# Editing a minibinder against prefoldin subunit 1

The surface this binder covers on prefoldin subunit 1, from teleost fish, combines a helical face with short strands and their connecting loops. The 89-residue minibinder pairs its first strand with the target's backbone, sets its sheet against a target helix and lays its own helix beside the target's strands. All structures and binding effects here are computed, and none is measured experimentally.

Target sequence: MAAPVDLELKKAFAELQAKMIDTQQKVKIADLQIEQLSRMKKHSNLTHVEITSLPDSTRMYEGVGRMFILQSKDEINNQLLEKQKTADDKIKELEQKKTYLERSVKEAEDNIREMLMSRRAQ

Starting binder: GEEDAEEEIVANAPMKSEDPPVEVDILIYEDEDGMWRVIIDALDADGNIRRKRFRPRETEEAAMELGMRVLRRVADGEFEEVLRDLDAQ

The predicted pose of the binder on its target:
């Protein structure tokens, strides 16, 4: 029979619970960041579609805070491409972070499984 | 009037949102006919994008004045009211 109190197993379950809570919080933050980046990409596409048929010499203003900045079509297109690339790279980084966090939880679960299997062998 | 501003929904999500936008962007440009256009994009928390196109203005100054009024009202959290008030004037 297992001992009446198994402190090592109890500590492992407490560690898993703490790790799951911590992971949930970090995944939520990563998801919010991914959502913000996805909105940037959608908006960049909207701006590109709006200006694509305009002459290259078109005068444009973008709102920045409480003021407007004069931009050329080329300047806006270059900014849009750079924003999209940066967002894609960051989204990939954030997805990898989420995968790592999920792996960390699974590792803790496997540790508990090994402890249970070890105790059954006794 | 209100016919001078068109609302477009260009995202794949449901067309209606009751929540205030999380981000608003404004683009002002001179079209091929020499008229000045003001476009705003409102992004909500669900990823929906609402686009409004105002009635073309005859001058850069008129378009910039409209853009400044929109920016100020959006900063005050009055996105829907701004669109209605500006078009009614």

Each round edits the running best, initially the starting binder, and is compared with it.

## Round 1: glutamate in place of Asp25, valine in place of both Leu43 and Ile49

These edits are predicted to leave binding about the same. Glu25 still lies against target His43 but loses the aspartate's hydrogen bond, and the smaller valines give up target Arg39 and Leu46. New hydrogen bonds elsewhere, to target Gln36 and Thr47, may compensate. The edits are not kept.

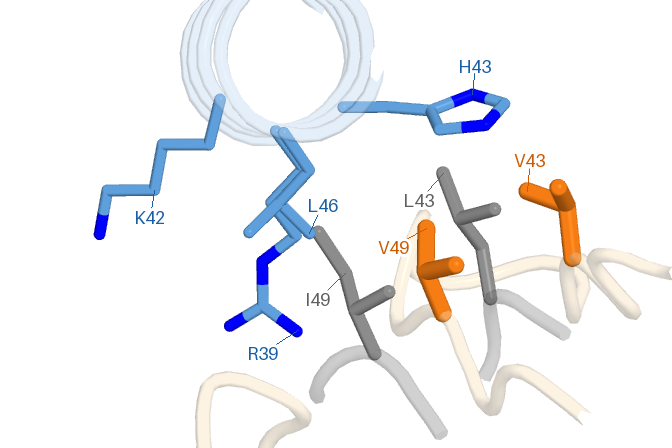
Valine in place of Leu43 and Ile49 near target Arg39, His43 and Leu46, with old side chains gray, new ones orange and target residues blue. Throughout, dashed lines are the polar contacts of just the one model drawn; the text goes by what most predictions agree on, which may be fewer bonds.

## Round 2: phenylalanine in place of Tyr29, arginine in place of Asp41, valine in place of Ile49

The combination is predicted to weaken binding and is dropped. In the running best, Tyr29 hydrogen-bonds to target Glu50, Asp41 bonds to target His43, and Ile49 rests on target His43 and Leu46. The variant cannot be placed reliably, and no single edit can take the blame.

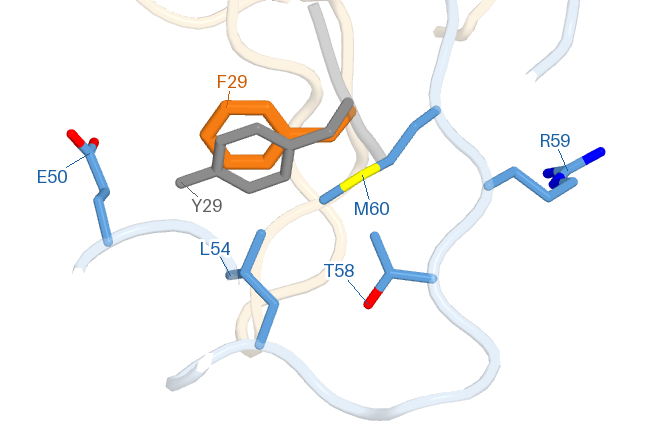
Phenylalanine in place of Tyr29, near target Glu50, Leu54 and Met60.

## Round 3: glutamine in place of Tyr29

Glutamine is computed to be unfavorable, so tyrosine stays. Its ring lies against target Glu50, Leu54 and Met60. The new contacts are uncertain, but a flexible polar amide is probably a poor partner for the greasy leucine and methionine.

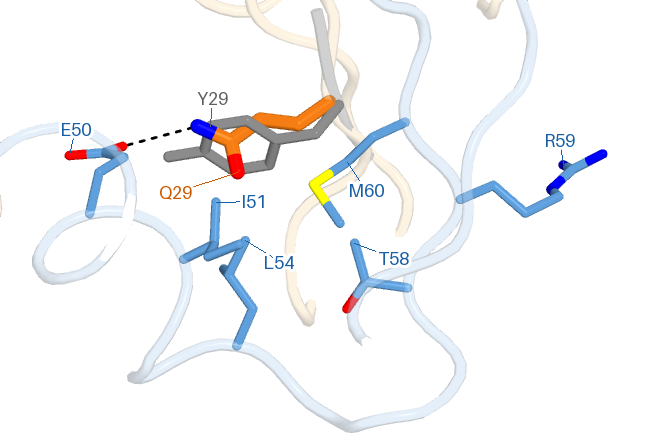
Glutamine in place of Tyr29, near target Glu50, Leu54 and Met60.

## Round 4: aspartate in place of Glu32, valine in place of Ile49, alanine in place of Met64

This variant is predicted to bind more weakly and is set aside. Each edit shortens a side chain in contact with the target: Glu32 with its Pro55, Ile49 with its His43 and Leu46, and Met64 with its Tyr61 and Phe68. Lost packing is plausible, though no dependable model shows where.

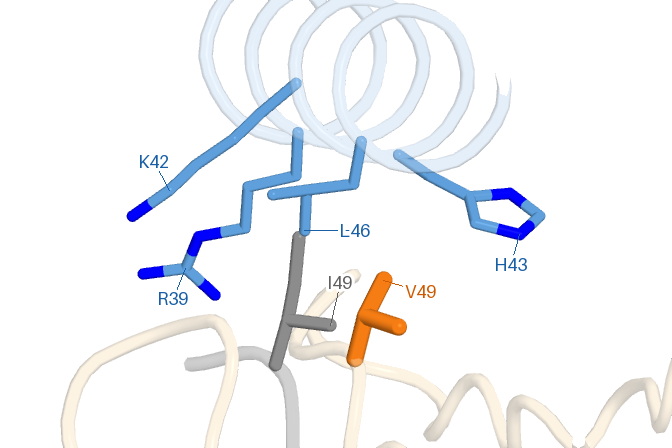
Valine in place of Ile49, near target His43 and Leu46.

## Round 5: aspartate in place of Glu23

The shorter acid is predicted to strengthen binding. Glu23, on the first strand, has no steady partner, whereas Asp23 nestles against target His43, hydrogen-bonds to it and forms a salt bridge with target Lys83. Removing one methylene may hold the same charge in a more useful spot. Elsewhere, binder Leu27 gains contact with target Glu62, while binder Val10 leaves target Leu46. Asp23 joins the running best.

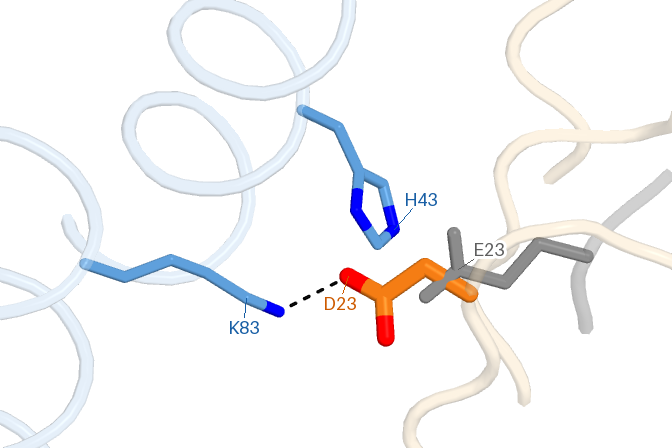
Aspartate in place of Glu23, with target His43 and Lys83.

## Round 6: leucine in place of Val22

Leucine here is predicted to destabilize the complex and is not kept. Val22 only grazes target Gln36, and the variant has no reliable placement, so the contacts do not explain the result.

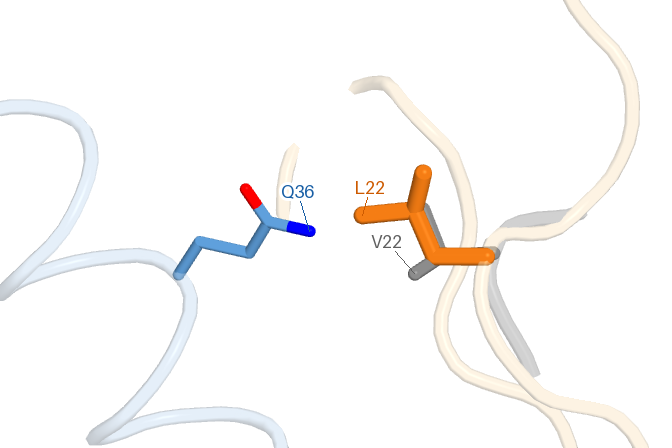
Leucine in place of Val22, beside target Gln36.

## Round 7: asparagine in place of Asp25, threonine in place of Asp41, aspartate in place of Asn48

Together, these edits are computed to be favorable. Asp25 by now only brushes the target, while Asn25 hydrogen-bonds to target Glu62. Thr41 keeps the bonds to target His43 but lacks the aspartate's bond to target Thr47. Position 48, previously without a steady partner, lightly touches target Arg39.

An amide can donate a hydrogen bond to a glutamate that an acid would repel, which may help, but no edit is isolated. All three are carried forward.

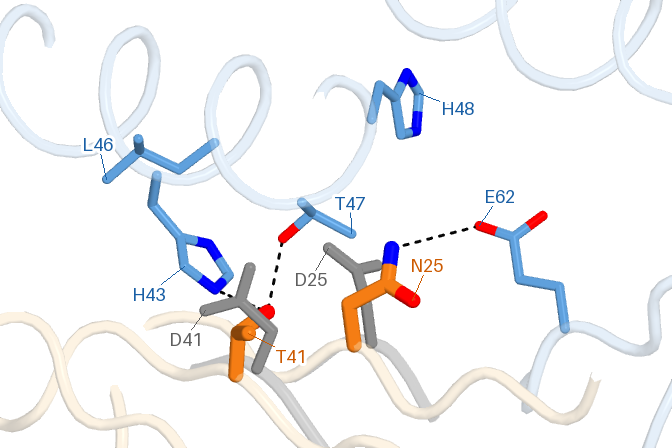
Threonine in place of Asp41 and asparagine in place of Asp25, near target His43, Thr47 and Glu62.

## Round 8: phenylalanine in place of Met64

Predicted binding hardly changes with phenylalanine. Both side chains reach from the binder's helix to target Tyr61 and Phe68, suggesting that either kind of hydrophobic bulk serves. Met64 stays.

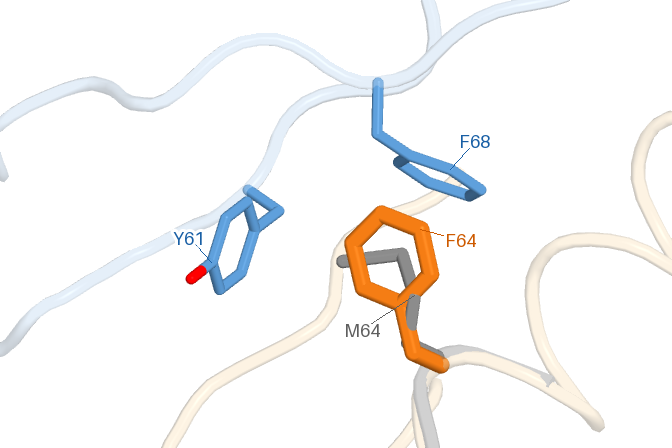
Phenylalanine in place of Met64, with target Tyr61 and Phe68.

## Round 9: aspartate in place of Arg72

The charge reversal is computed to be roughly neutral. Arg72 skims target Arg66, and Asp72 forms a salt bridge with it. The cost of drawing charged groups away from water may cancel that attraction. The running best keeps Arg72.

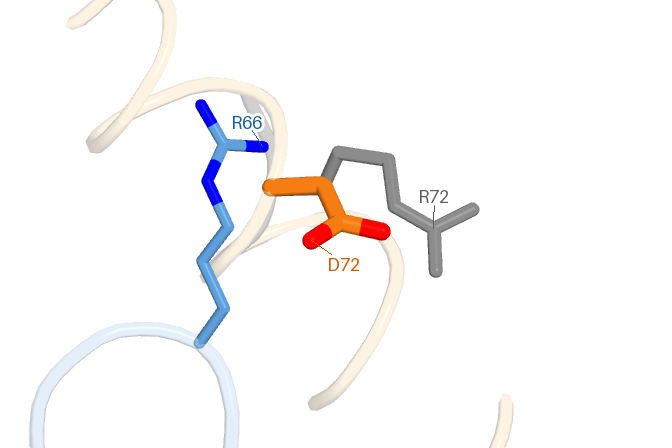
Aspartate in place of Arg72, beside target Arg66.

## Round 10: alanine in place of Glu60

Alanine is predicted to weaken binding greatly. From the binder's helix, Glu60 forms a salt bridge with target Arg59 and both touches and hydrogen-bonds to target Tyr61. A methyl group can make neither polar interaction, which likely explains the loss, although the variant's arrangement is uncertain. Glu60 is retained.

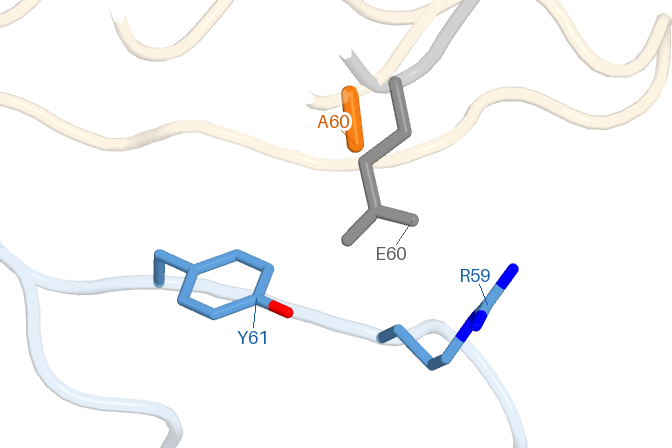
Alanine in place of Glu60, with target Arg59 and Tyr61.

## Round 11: glutamine in place of Glu30, asparagine in place of Thr41, arginine in place of Ala42

This set is computed to be strongly unfavorable and is discarded. Glu30 makes only glancing contacts, but Thr41 and Ala42 both hydrogen-bond to target His43. A bulky arginine might disturb that stretch of the second strand, though the edits are not separated and no trustworthy structure emerges.

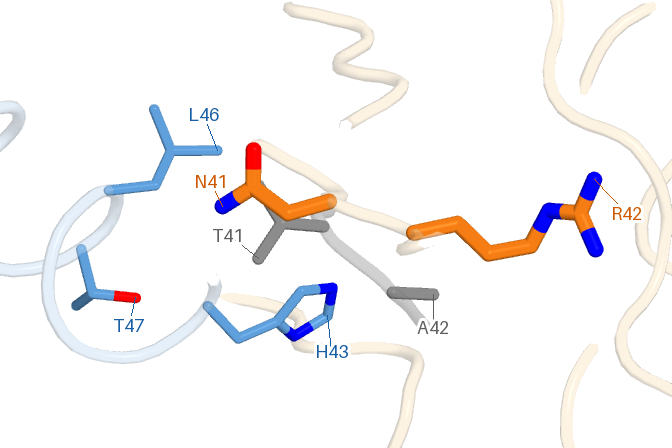
Asparagine in place of Thr41 and arginine in place of Ala42, near target His43, Leu46 and Thr47.

## Round 12: arginine in place of Leu27

With arginine, the design is predicted to bind far more weakly. Leu27 lies against target Glu62, which might seem to invite a positive charge, but target Ile51, Ile76 and Leu80 are also nearby. Burying a charge among them is probably costly, though the new contacts are unresolved. Leucine stays.

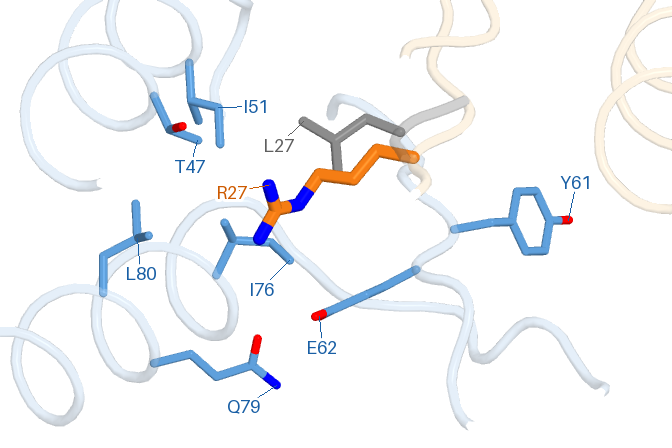
Arginine in place of Leu27, near target Ile51, Glu62, Ile76 and Leu80.

## Round 13: glutamate in place of Leu71

Glutamate is predicted to destabilize the complex and is dropped. Leu71 spans target Gly65, Arg66, Met67 and Phe68, whereas Glu71 retains only Arg66 and Phe68 and forms no salt bridge. Binder Ala75 and Asp76 also lose hold of target Arg66. A nonpolar side chain seems to seat the helix better against this loop.

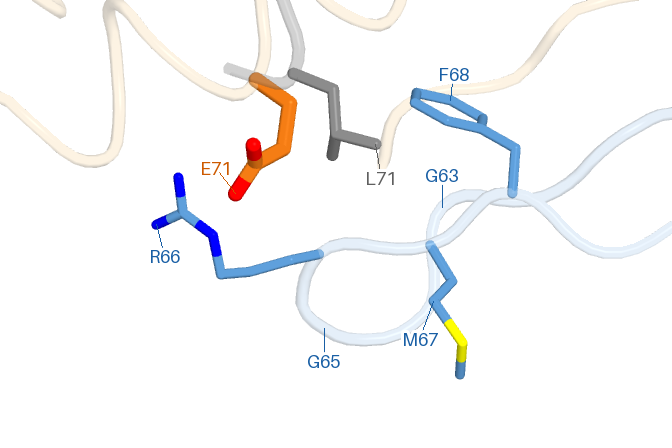
Glutamate in place of Leu71, near target Gly65, Arg66, Met67 and Phe68.

## Round 14: phenylalanine in place of Tyr29

On its own, this edit is predicted to stabilize the complex. Both rings rest on target Leu54 and Met60, but the tyrosine by now lacks its original hydrogen bond to target Glu50, so shedding the hydroxyl may suit the nonpolar patch. Binder Thr41 also gains packing with target Leu46, and binder Arg51 with target Glu50.

Phe29 enters the running best. Round 2 included the same edit with different companions and a different background, a reminder that a group's outcome need not apply to each member.

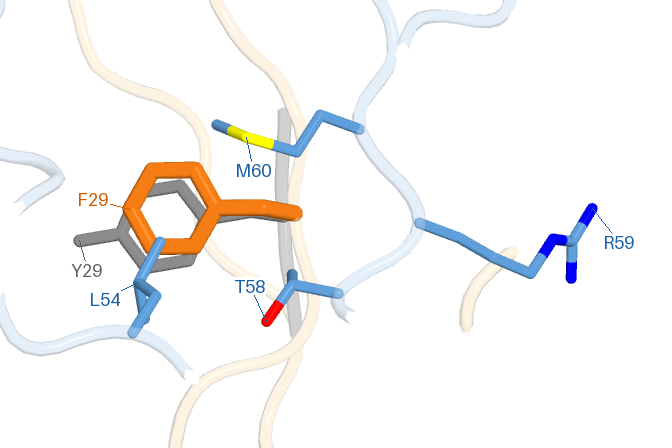
Phenylalanine in place of Tyr29, near target Leu54 and Met60.

## Round 15: arginine in place of Thr41

Arginine at this position is computed to be unfavorable. It gains a salt bridge with target Glu50 but gives up threonine's hydrogen bonds to target His43 and Thr47, and binder Ala42 loses its backbone bond to that histidine. The compact network appears to be worth more than the new charge pair, and Thr41 remains.

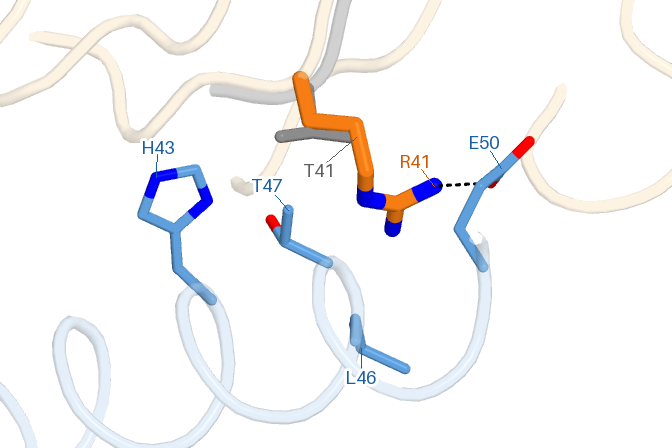
Arginine in place of Thr41, with target His43, Leu46, Thr47 and Glu50.

## Round 16: valine in place of Phe29

Valine leaves predicted binding essentially level. It still reaches target Leu54 and Met60, and binder Glu30 gains a backbone hydrogen bond and a salt bridge with target Arg59. Nonpolar character may matter more here than a ring. The running best keeps Phe29.

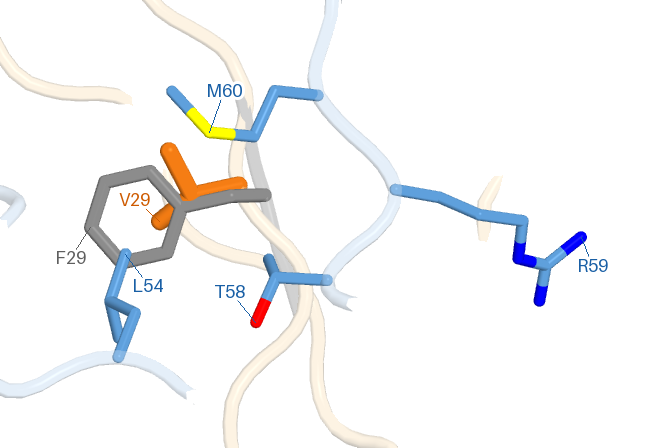
Valine in place of Phe29, near target Leu54, Arg59 and Met60.

## Round 17: tryptophan in place of Glu30

The large ring is computed to make little difference and is not adopted. Like the glutamate, it only brushes target Thr58 and Arg59, so its extra surface apparently goes unused.

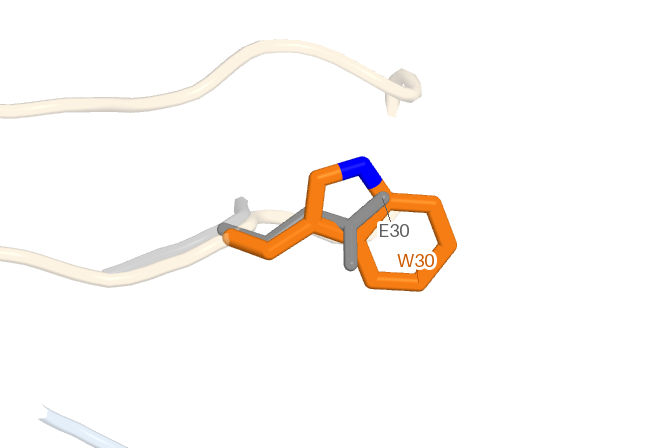
Tryptophan in place of Glu30, with no target residue close enough to be drawn.

## Round 18: tyrosine in place of Asp23, isoleucine in place of Leu27, serine in place of Leu43

These edits are predicted to weaken binding sharply and are discarded. Tyrosine removes the charge that pairs with target Lys83, isoleucine changes the branching beside target Glu62, and serine shrinks a side chain that covers target Arg39, Met40 and His43. Any could contribute, and the modelled complex is too uncertain to say which.

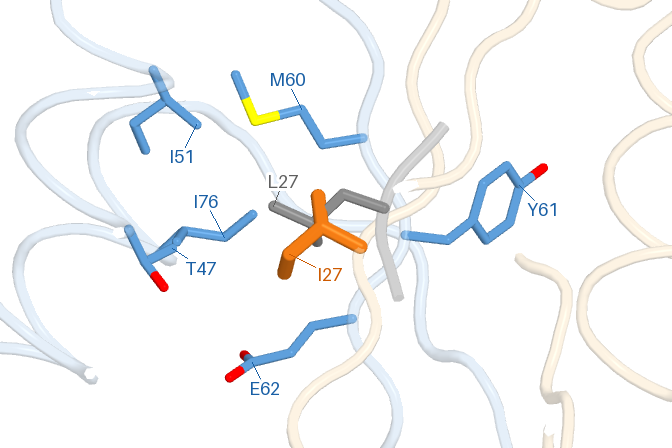
Isoleucine in place of Leu27, near target Ile51, Glu62 and Ile76.

## Round 19: glutamate in place of Asn25, valine in place of Ile28, leucine in place of Glu60

The trio is predicted to destabilize the complex severely and is not kept. In the running best, Asn25 now hydrogen-bonds to target Thr47, and Ile28 lies against target Tyr61 and Phe68. Leucine cannot reproduce Glu60's polar bonds to target Arg59 and Tyr61. Round 10 makes that loss a likely contributor, but the new geometry is unreliable and the other edits may matter too.

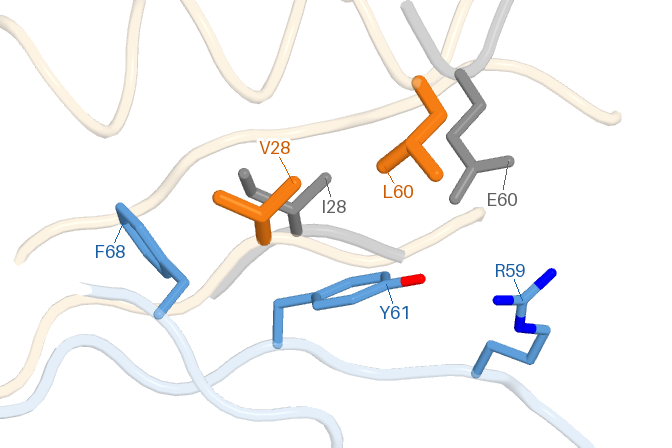
Valine in place of Ile28 and leucine in place of Glu60, with target Arg59, Tyr61 and Phe68.

## The overall best: Asp23, Asn25, Phe29, Thr41 and Asp48

The best design carries the edits from rounds 5, 7 and 14. It is predicted to bind much more tightly than the starting binder, through a confidently modelled interface.

Final sequence: GEEDAEEEIVANAPMKSEDPPVDVNILIFEDEDGMWRVIITALDADGDIRRKRFRPRETEEAAMELGMRVLRRVADGEFEEVLRDLDAQ

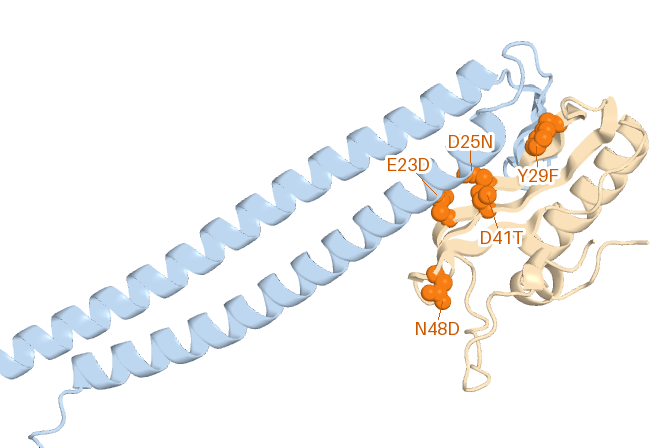
The whole final complex, with the target pale blue, the binder pale orange and side chains that differ from the start as orange spheres.

## What this target wants from a binder

The predictions favor a paired strand flanked by nonpolar side chains. Binder Ile26 and Ile28 make backbone hydrogen bonds with target Gly63 and Tyr61, and join binder Met64, Met68 and Leu71 around target Phe68. Position 64 accepts methionine or phenylalanine, position 27 suits leucine, and position 29 does best with phenylalanine or valine against target Leu54 and Met60.

Around that core, they favor well-placed polar groups. Binder Glu60 engages target Arg59 and Tyr61, while the short acid Asp23 links target His43 and Lys83. Compact, neutral Asn25 and Thr41, adopted together with Asp48, hydrogen-bond to the target's helix.

The predictions argue against arginine at binder positions 27 and 41, glutamate at 71, glutamine at 29, leucine at 22 and removal of the acid at 60. An added salt bridge is no guarantee of tighter predicted binding, particularly when it displaces existing hydrogen bonds.